# Swapping side chains on a minibinder for a Sphingomonas DUF3060 protein

Target, a DUF3060 domain-containing protein from Sphingomonas: MHDFRKLAVMILAPIAASWALPAQAQTEFSGAGENSEIDCNGGTVQVEGASNTLTIRGACTGLNLTGAGNRIVIDLATKSTIQVEGADNQIRWRAPGEARPRISMTGAGNRIMREK

Starting binder, 63 residues: SDEEAEKRRLRRRIRRLARALRRIAREIERRERRGDMEKARELAENYRKLAEALEELIRQLNA

Structure prediction before any mutation:
Amino acid sequence: MHDFRKLAVMILAPIAASWALPAQAQTEFSGAGENSEIDCNGGTVQVEGASNTLTIRGACTGLNLTGAGNRIVIDLATKSTIQVEGADNQIRWRAPGEARPRISMTGAGNRIMREK
Amino acid sequence: SDEEAEKRRLRRRIRRLARALRRIAREIERRERRGDMEKARELAENYRKLAEALEELIRQLNA
């Protein structure tokens, strides 16, 4: 009896760990002058750097950008946020149906617009 | 206090900007060594923009 309970706990522990990870996974990108494609897997993306050109897929729940002169195209989830700190960043976003992200911008010359 | 919480948030933003600036500086050097002067100049322009943002946050922290 006790040995079976120990084995059951061990089996359940990996399962519990796996479902604790997916809800708010965070993808991080750090670069300068790079062209990259990122899959956020339904989570948030943290981007730091300058002069990057990024395509971000995976129905992201958020984008946090710190940088300058970045050009980003991002696929968003129905409920999402975009936060930008920096200068002259351009973010083009898509979302399902009529959904729109909550947007917060600090700095100058940043542009955030829906891509059709 | 609320003031201390705001200062902690400012310090985190400052660290984030400083980290980004160091990375951009390293890439500028790398591009210059490779002779990619057009990209190096673009990065330098964006470096200056972020450096101005960092200076502003430091002023806010010391206000």
């Amino acid at each position: 009896m006790h040995d079976f309970r120990k084995l059951a706990v061990m089996i359940l522990a990996p399962i519990a760990a796996s479902w604790a990870l997916p809800a708010q996974a965070q993808t991080e990108f750090s670069g300068a002058g790079e062209n990259s494609e990122i899959d956020c897997n339904g989570g948030t993306v943290q981007v730091e750097g300058a002069s990057n050109t990024l395509t971000i897929r995976g129905a992201c729940t958020g984008l946090n950008l710190t940088g300058a002169g970045n050009r980003i195209v991002i696929d968003l989830a129905t409920k999402s946020t975009i936060q930008v700190e920096g200068a002259d960043n351009q973010i083009r976003w898509r979302a399902p149906g009529e959904a729109r992200p909550r947007i917060s911008m600090t700095g100058a010359g940043n542009r955030i617009m829906r891509e059709k | 206090s609320d003031e201390e919480a705001e200062k902690r948030r400012l310090r985190r933003r400052i660290r984030r900007l400083a980290r980004a600036l160091r990375r951009i500086a390293r890439e500028i050097e790398r591009r210059e060594r490779r002779g990619d002067m057009e990209k190096a100049r673009e990065l330098a322009e964006n470096y200056r923009k972020l450096a101005e943002a960092l200076e502003e946050l430091i002023r806010q922290l010391n206000a």

The site spans neighbouring strands and loops of the target. Small residues, including A32, G33, G49, A50, G67, A68 and G86, lie alongside polar S51, T66 and T106 and acidic E34, E48, E85 and D88. The binder meets this surface with two helices.

All structures and outcomes here are computed predictions, and none comes from an experiment. Each step makes one or two swaps in the current lead, the best design up to that point.

## 1. E6R and L43I

Q: What do E6R and L43I do to the strength of the complex?

A: They are predicted to strengthen it greatly, and both are kept. In helix 2, L43 lies against target A32 and A50, whereas I43 meets A32 and G33. Binder R23 also gains a salt bridge to target E48. Position 6, in helix 1, makes no lasting contact either way, but this step cannot separate the swaps.

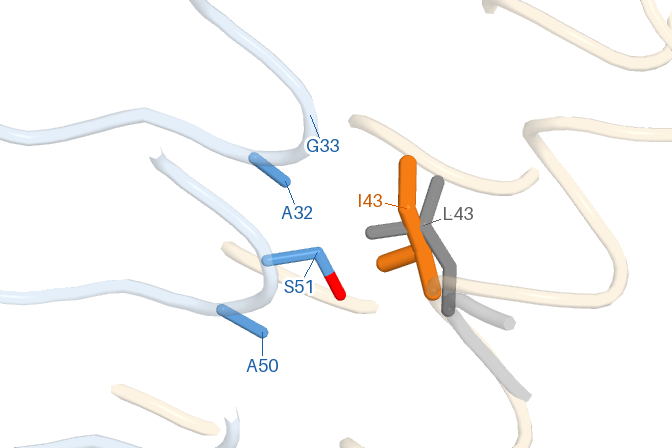
L43I near target A32, G33 and A50, with the old side chain gray, the new one orange and target residues blue. The close-ups each come from a single predicted structure, whose polar contacts are dashed; a bond that most other predictions lack is treated as absent in the text.

## 2. R19K and N46S

Q: Is the R19K and N46S variant a gain, a loss or neutral for binding?

A: A predicted loss, so neither stays. In helix 1, R19 forms a salt bridge with target E48, which the shorter lysine hardly reaches. In helix 2, S46 preserves asparagine's hydrogen bond to target S51 and contact with A68, making the missing bridge the likelier cause.

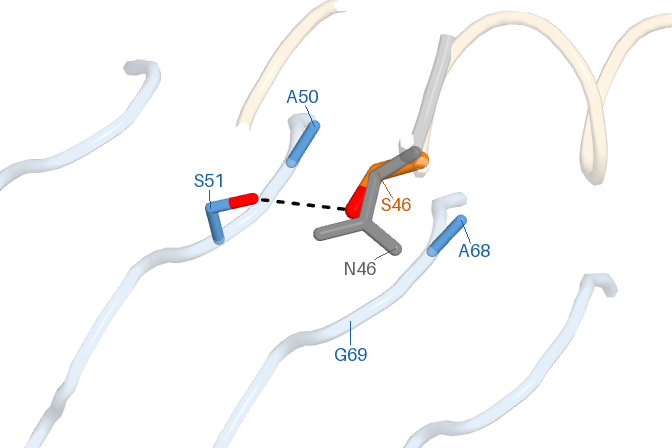
N46S beside target S51 and A68.

## 3. L50Q

Q: Does L50Q make a better or a worse binder?

A: A far worse one, by prediction, and it is dropped. L50, in helix 2, rests on target G67; with glutamine, the binder cannot be placed reliably. Glycine leaves its backbone exposed, and a nonpolar side chain probably covers that patch better than an amide needing hydrogen-bond partners.

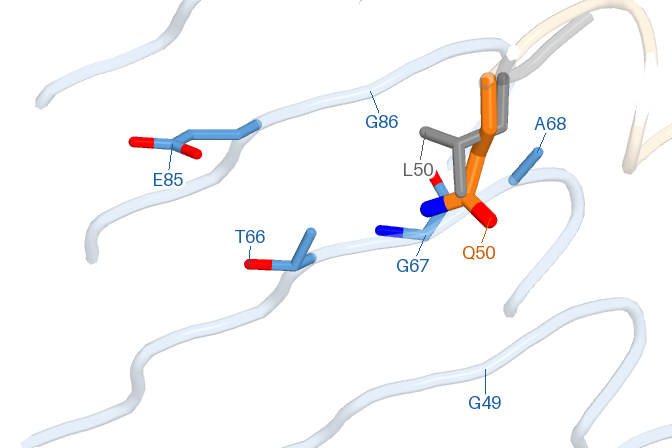
L50Q with target T66, G67, A68 and G86.

## 4. L17R and E42L

Q: With L17R and E42L, does the design bind more or less avidly than the current lead?

A: Much less avidly in the model, so the lead stands. L17, in helix 1, contacts target T66 and E85, while E42, in helix 2, grazes target S51. The variant has no dependable bound arrangement. Burying a charge at position 17 may be costly, but either swap could be responsible.

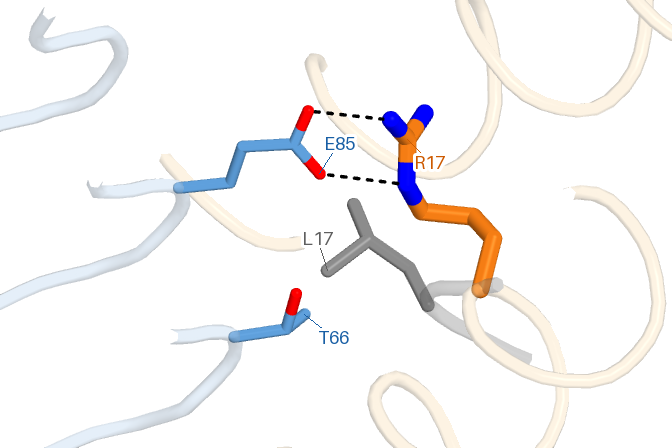
L17R beside target T66 and E85.

## 5. A20V

Q: How does A20V affect the strength of the complex?

A: It is predicted to strengthen it, and V20 joins the lead. Alanine in helix 1 only brushes target E48 and T66, whereas valine sits against both. Its extra methyl groups plausibly fill a gap, although binder L17 loses contact with T66.

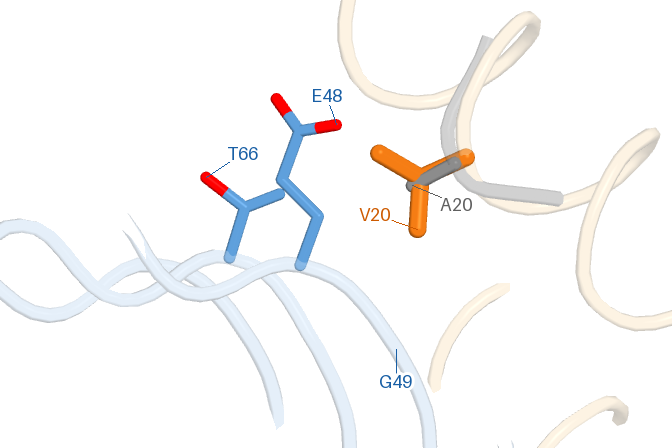
A20V with target E48, G49 and T66.

## 6. L17I and R23K

Q: Gain, loss or neutral: which label fits L17I with R23K?

A: Neutral for predicted binding, and neither is adopted. I17 still contacts target E85, and K23, also in helix 1, retains the salt bridge to target E48. These conservative swaps appear to do the same jobs as the originals.

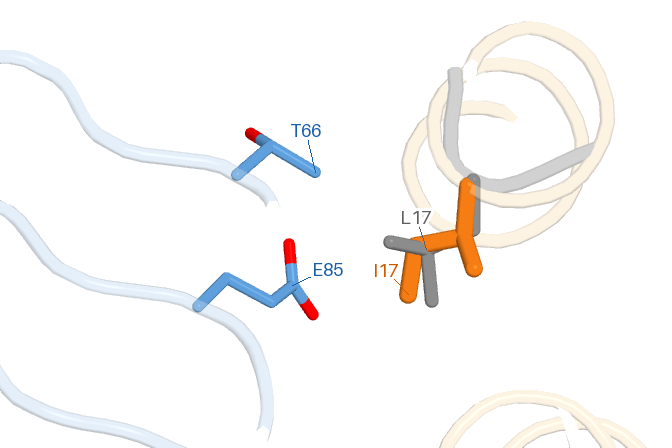
L17I near target T66 and E85.

## 7. E27Q and L50F

Q: Is the binder better or worse with E27Q and L50F?

A: Far worse, as modelled, and both are discarded. Q27, in helix 1, keeps the contact with target A32 and removes a negative charge near target E34, which seems harmless. Leucine at position 50 covers target G67, while phenylalanine also reaches T66 and G86. The ring may be too bulky, though the contacts alone do not explain the loss.

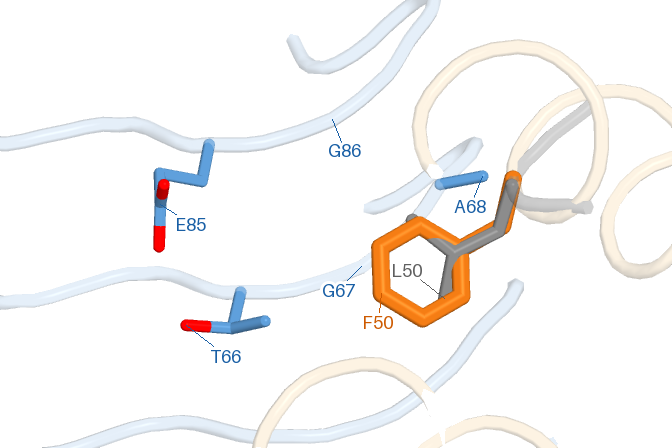
L50F with target T66, G67 and G86.

## 8. V20P and K49Y

Q: Does the V20P and K49Y variant bind less or more avidly than the current lead?

A: Far less avidly, by prediction, so neither is kept. Proline gives up valine's packing against target E48 and T66 and may distort helix 1. In helix 2, Y49 contacts target A87 in place of lysine's salt bridge to D88. Binder R23 also loses its bridge to target E48. Any of these could contribute.

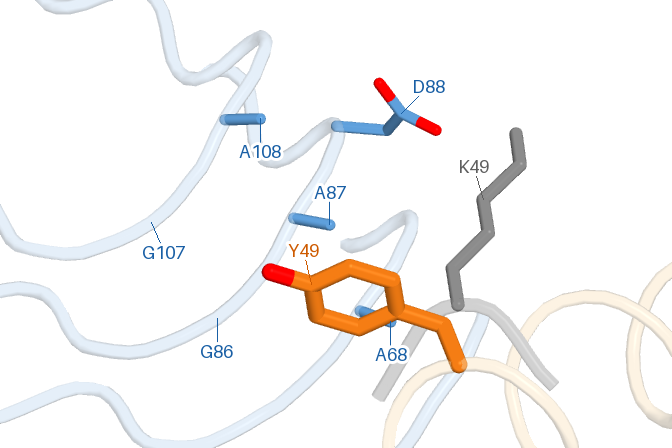
K49Y beside target A87 and D88.

## 9. I24V

Q: What does I24V do to the strength of the complex?

A: Nothing notable is predicted, and I24 stays. Both side chains reach from helix 1 to target G49 and A50, so isoleucine's extra carbon seems dispensable.

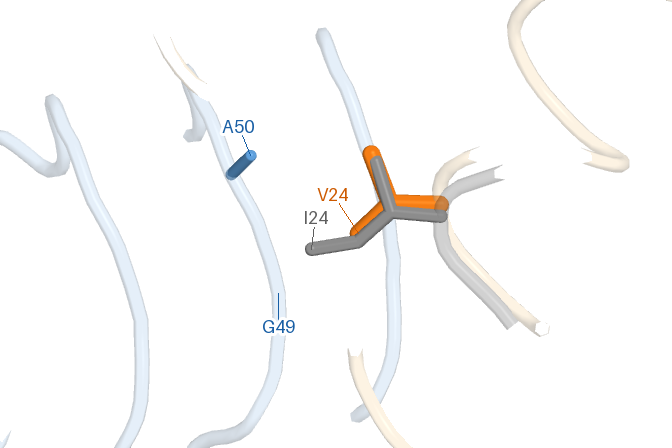
I24V with target G49 and A50.

## 10. I43L

Q: Does I43L count as a gain, a loss or neutral for binding?

A: A large predicted loss, so I43 remains. Leucine keeps target A32 but trades G33 for A50, and binder V20 and I24 lose contact with target T66 and G49, respectively. Since binder R6 is still present, this reversal isolates position 43 and suggests that isoleucine's branching near the backbone drives much of step 1's gain.

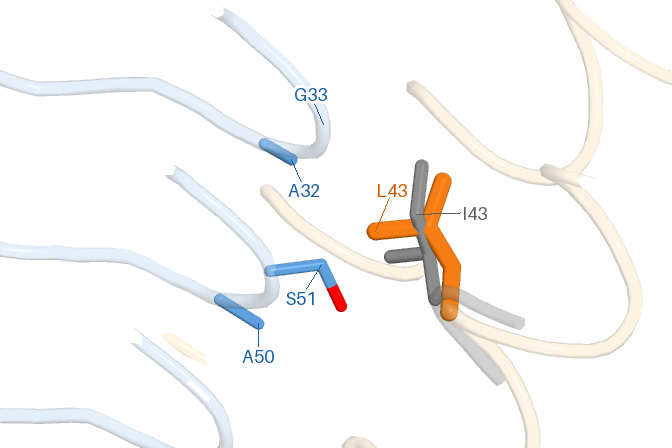
I43L near target A32, G33 and A50.

## 11. R30D

Q: Does R30D turn this into a better or a worse binder?

A: Neither; predicted binding stays comparable, and R30 is retained. Neither residue at this helix 1 position engages the target steadily, which probably explains why reversing the charge matters little.

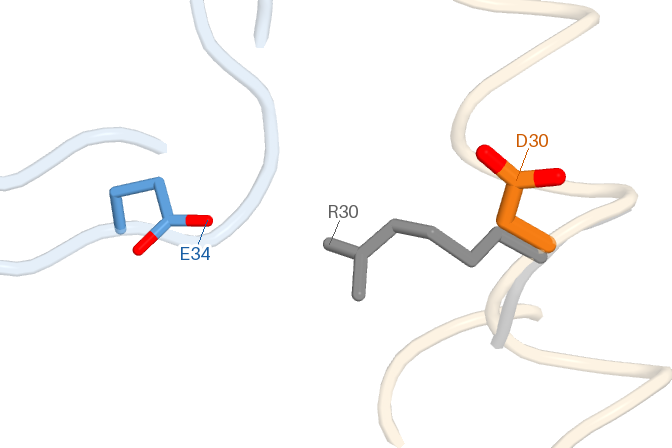
R30D shown with target E34.

## 12. R31N and L50H

Q: Do R31N and L50H make binding more or less avid?

A: Far less avid in the model, and the lead is unchanged. R31, in helix 1, hydrogen-bonds to the backbone of target A32 and G33, while L50 covers target G67. No trustworthy placement emerges for the variant. Asparagine may be too short, histidine too polar, or both.

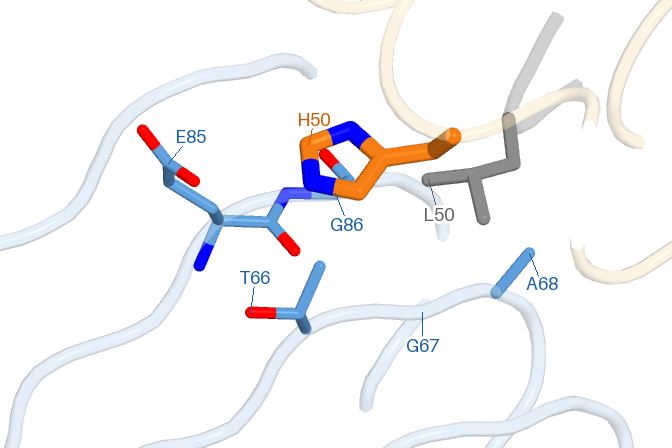
L50H with target G67, A68 and G86.

## 13. R30H and L50I

Q: What happens to the strength of the complex with R30H and L50I?

A: It is predicted to weaken, so both are set aside. Binder position 30 still has no steady partner, while I50 keeps target G67 and adds A68. Given the tolerance in step 11, altered shape at position 50 is the likelier cause, despite the added contact.

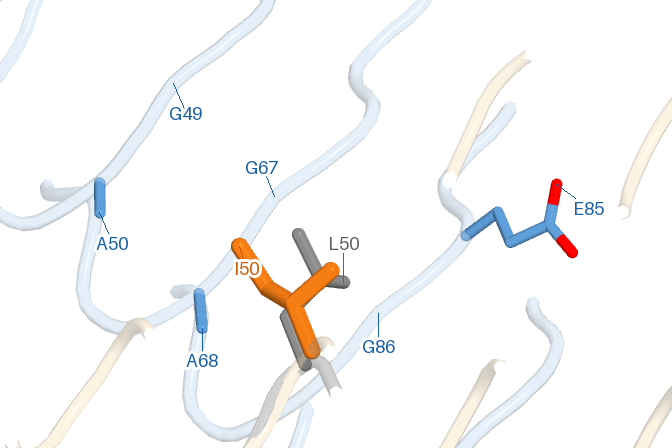
L50I beside target G67 and A68.

## 14. R23H and L50N

Q: Is R23H with L50N a gain, a loss or neutral?

A: A large loss in computed binding, and neither carries forward. The swaps replace an arginine bridging to target E48 and the leucine over target G67. How the variant sits is uncertain, as with glutamine or histidine at position 50, suggesting that polarity is unwelcome there. R23H may add to the cost.

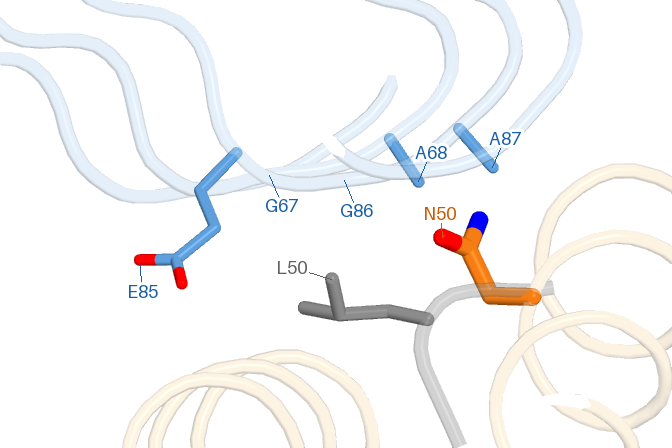
L50N near target G67, A68 and G86.

## 15. I24V and L57I

Q: Do I24V and L57I yield a better or a worse binder?

A: Neither; modelled binding is similar, and the lead holds. V24 again preserves the contacts with target G49 and A50. Position 57, in helix 2, only skims target E85 with either side chain, so its shape probably counts for little here.

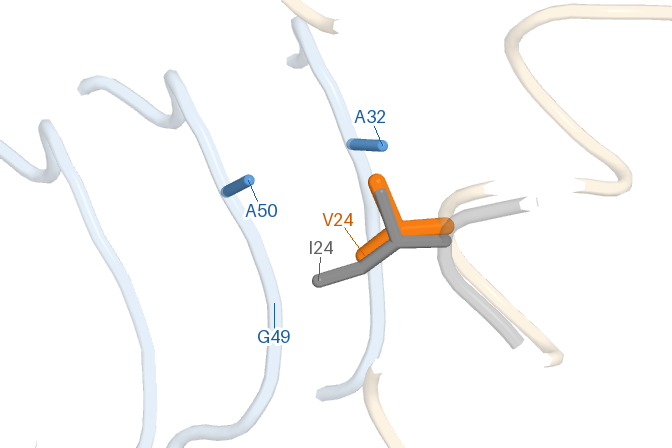
I24V with target A32, G49 and A50.

## 16. R13I and E32I

Q: Does the R13I and E32I variant bind less or more avidly than the current lead?

A: More avidly, by prediction, and both helix 1 swaps are kept. I13 gives up arginine's salt bridge to target E85 but still lies against that residue and now reaches target T106. Binder position 32 has no steady contact before or after. Binder K39, E42 and L50 gain packing against target G33, S51 and A68, respectively. Closer packing may outweigh the lost bridge, though neither swap is tested alone.

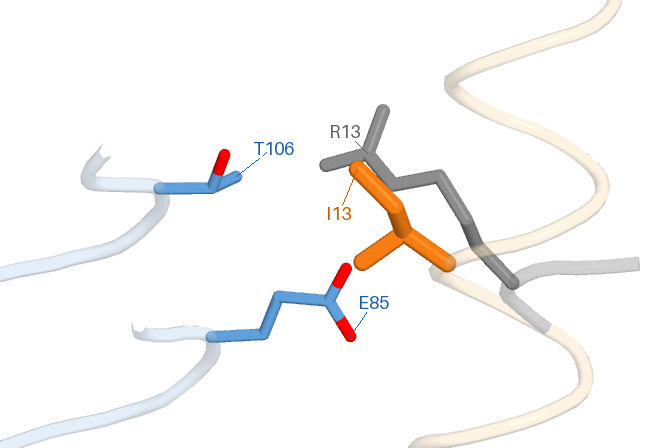
R13I beside target E85 and T106.

## 17. E3V and R15S

Q: What do E3V and R15S do to the strength of the complex?

A: Nothing notable in the prediction, so they are not adopted. Both helix 1 positions lack lasting target contacts before and after, consistent with their small effect.

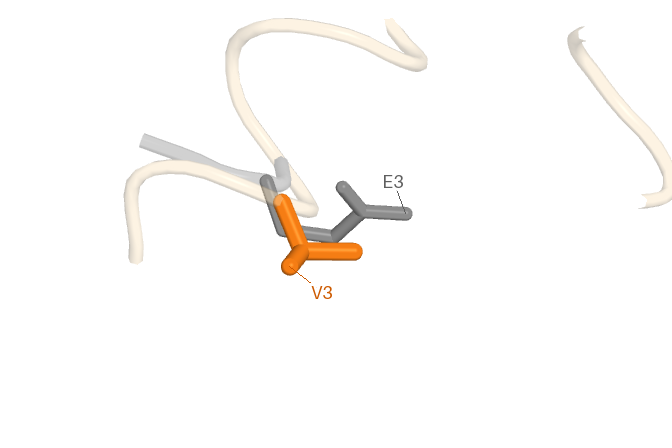
E3V, with no target residue near enough to draw.

## 18. I13Y and R19Y

Q: Should I13Y with R19Y be labelled a gain, a loss or neutral?

A: A large predicted loss, and both are rejected. Y13 keeps target E85 but loses T106, while Y19 makes only glancing contact with target E48 in place of a salt bridge. A poorly fitting ring and a missing charge could both contribute.

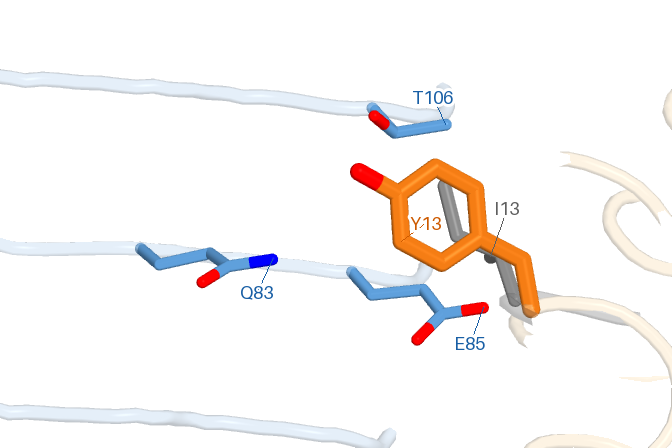
I13Y with target Q83, E85 and T106.

## What this target wants

The best design comes from step 16, carries E6R, R13I, A20V, E32I and L43I, and is predicted to bind far better than the start.

Final sequence: SDEEARKRRLRRIIRRLARVLRRIAREIERRIRRGDMEKAREIAENYRKLAEALEELIRQLNA

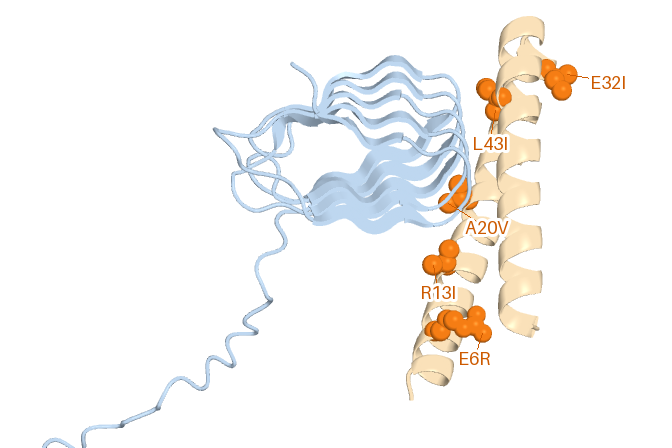
The final complex, with the target pale blue, the binder pale orange and side chains that differ from the start as orange spheres.

The predictions favor aliphatic side chains of particular shapes: leucine at binder position 50 over target G67, isoleucine at 43 against target A32 and G33, and valine at 20 against target E48 and T66. Binder position 24 accepts isoleucine or valine. Isoleucine at 13, reaching target T106, also looks useful, though that evidence comes from paired swaps.

Around this core, the favored design pairs binder R19 and R23 with target E48, R16 with target E85 and K49 with target D88. Lysine appears adequate at 23 but doubtful at 19. Binder R31 and N46 supply hydrogen bonds to the target's backbone and S51, respectively, while binder positions 3, 15 and 30 seem tolerant.

The predictions argue against leucine at 43 and polar residues at 50. Less directly, they also disfavor phenylalanine or isoleucine at 50, proline at 20, and giving up the salt bridges to target E48 and D88.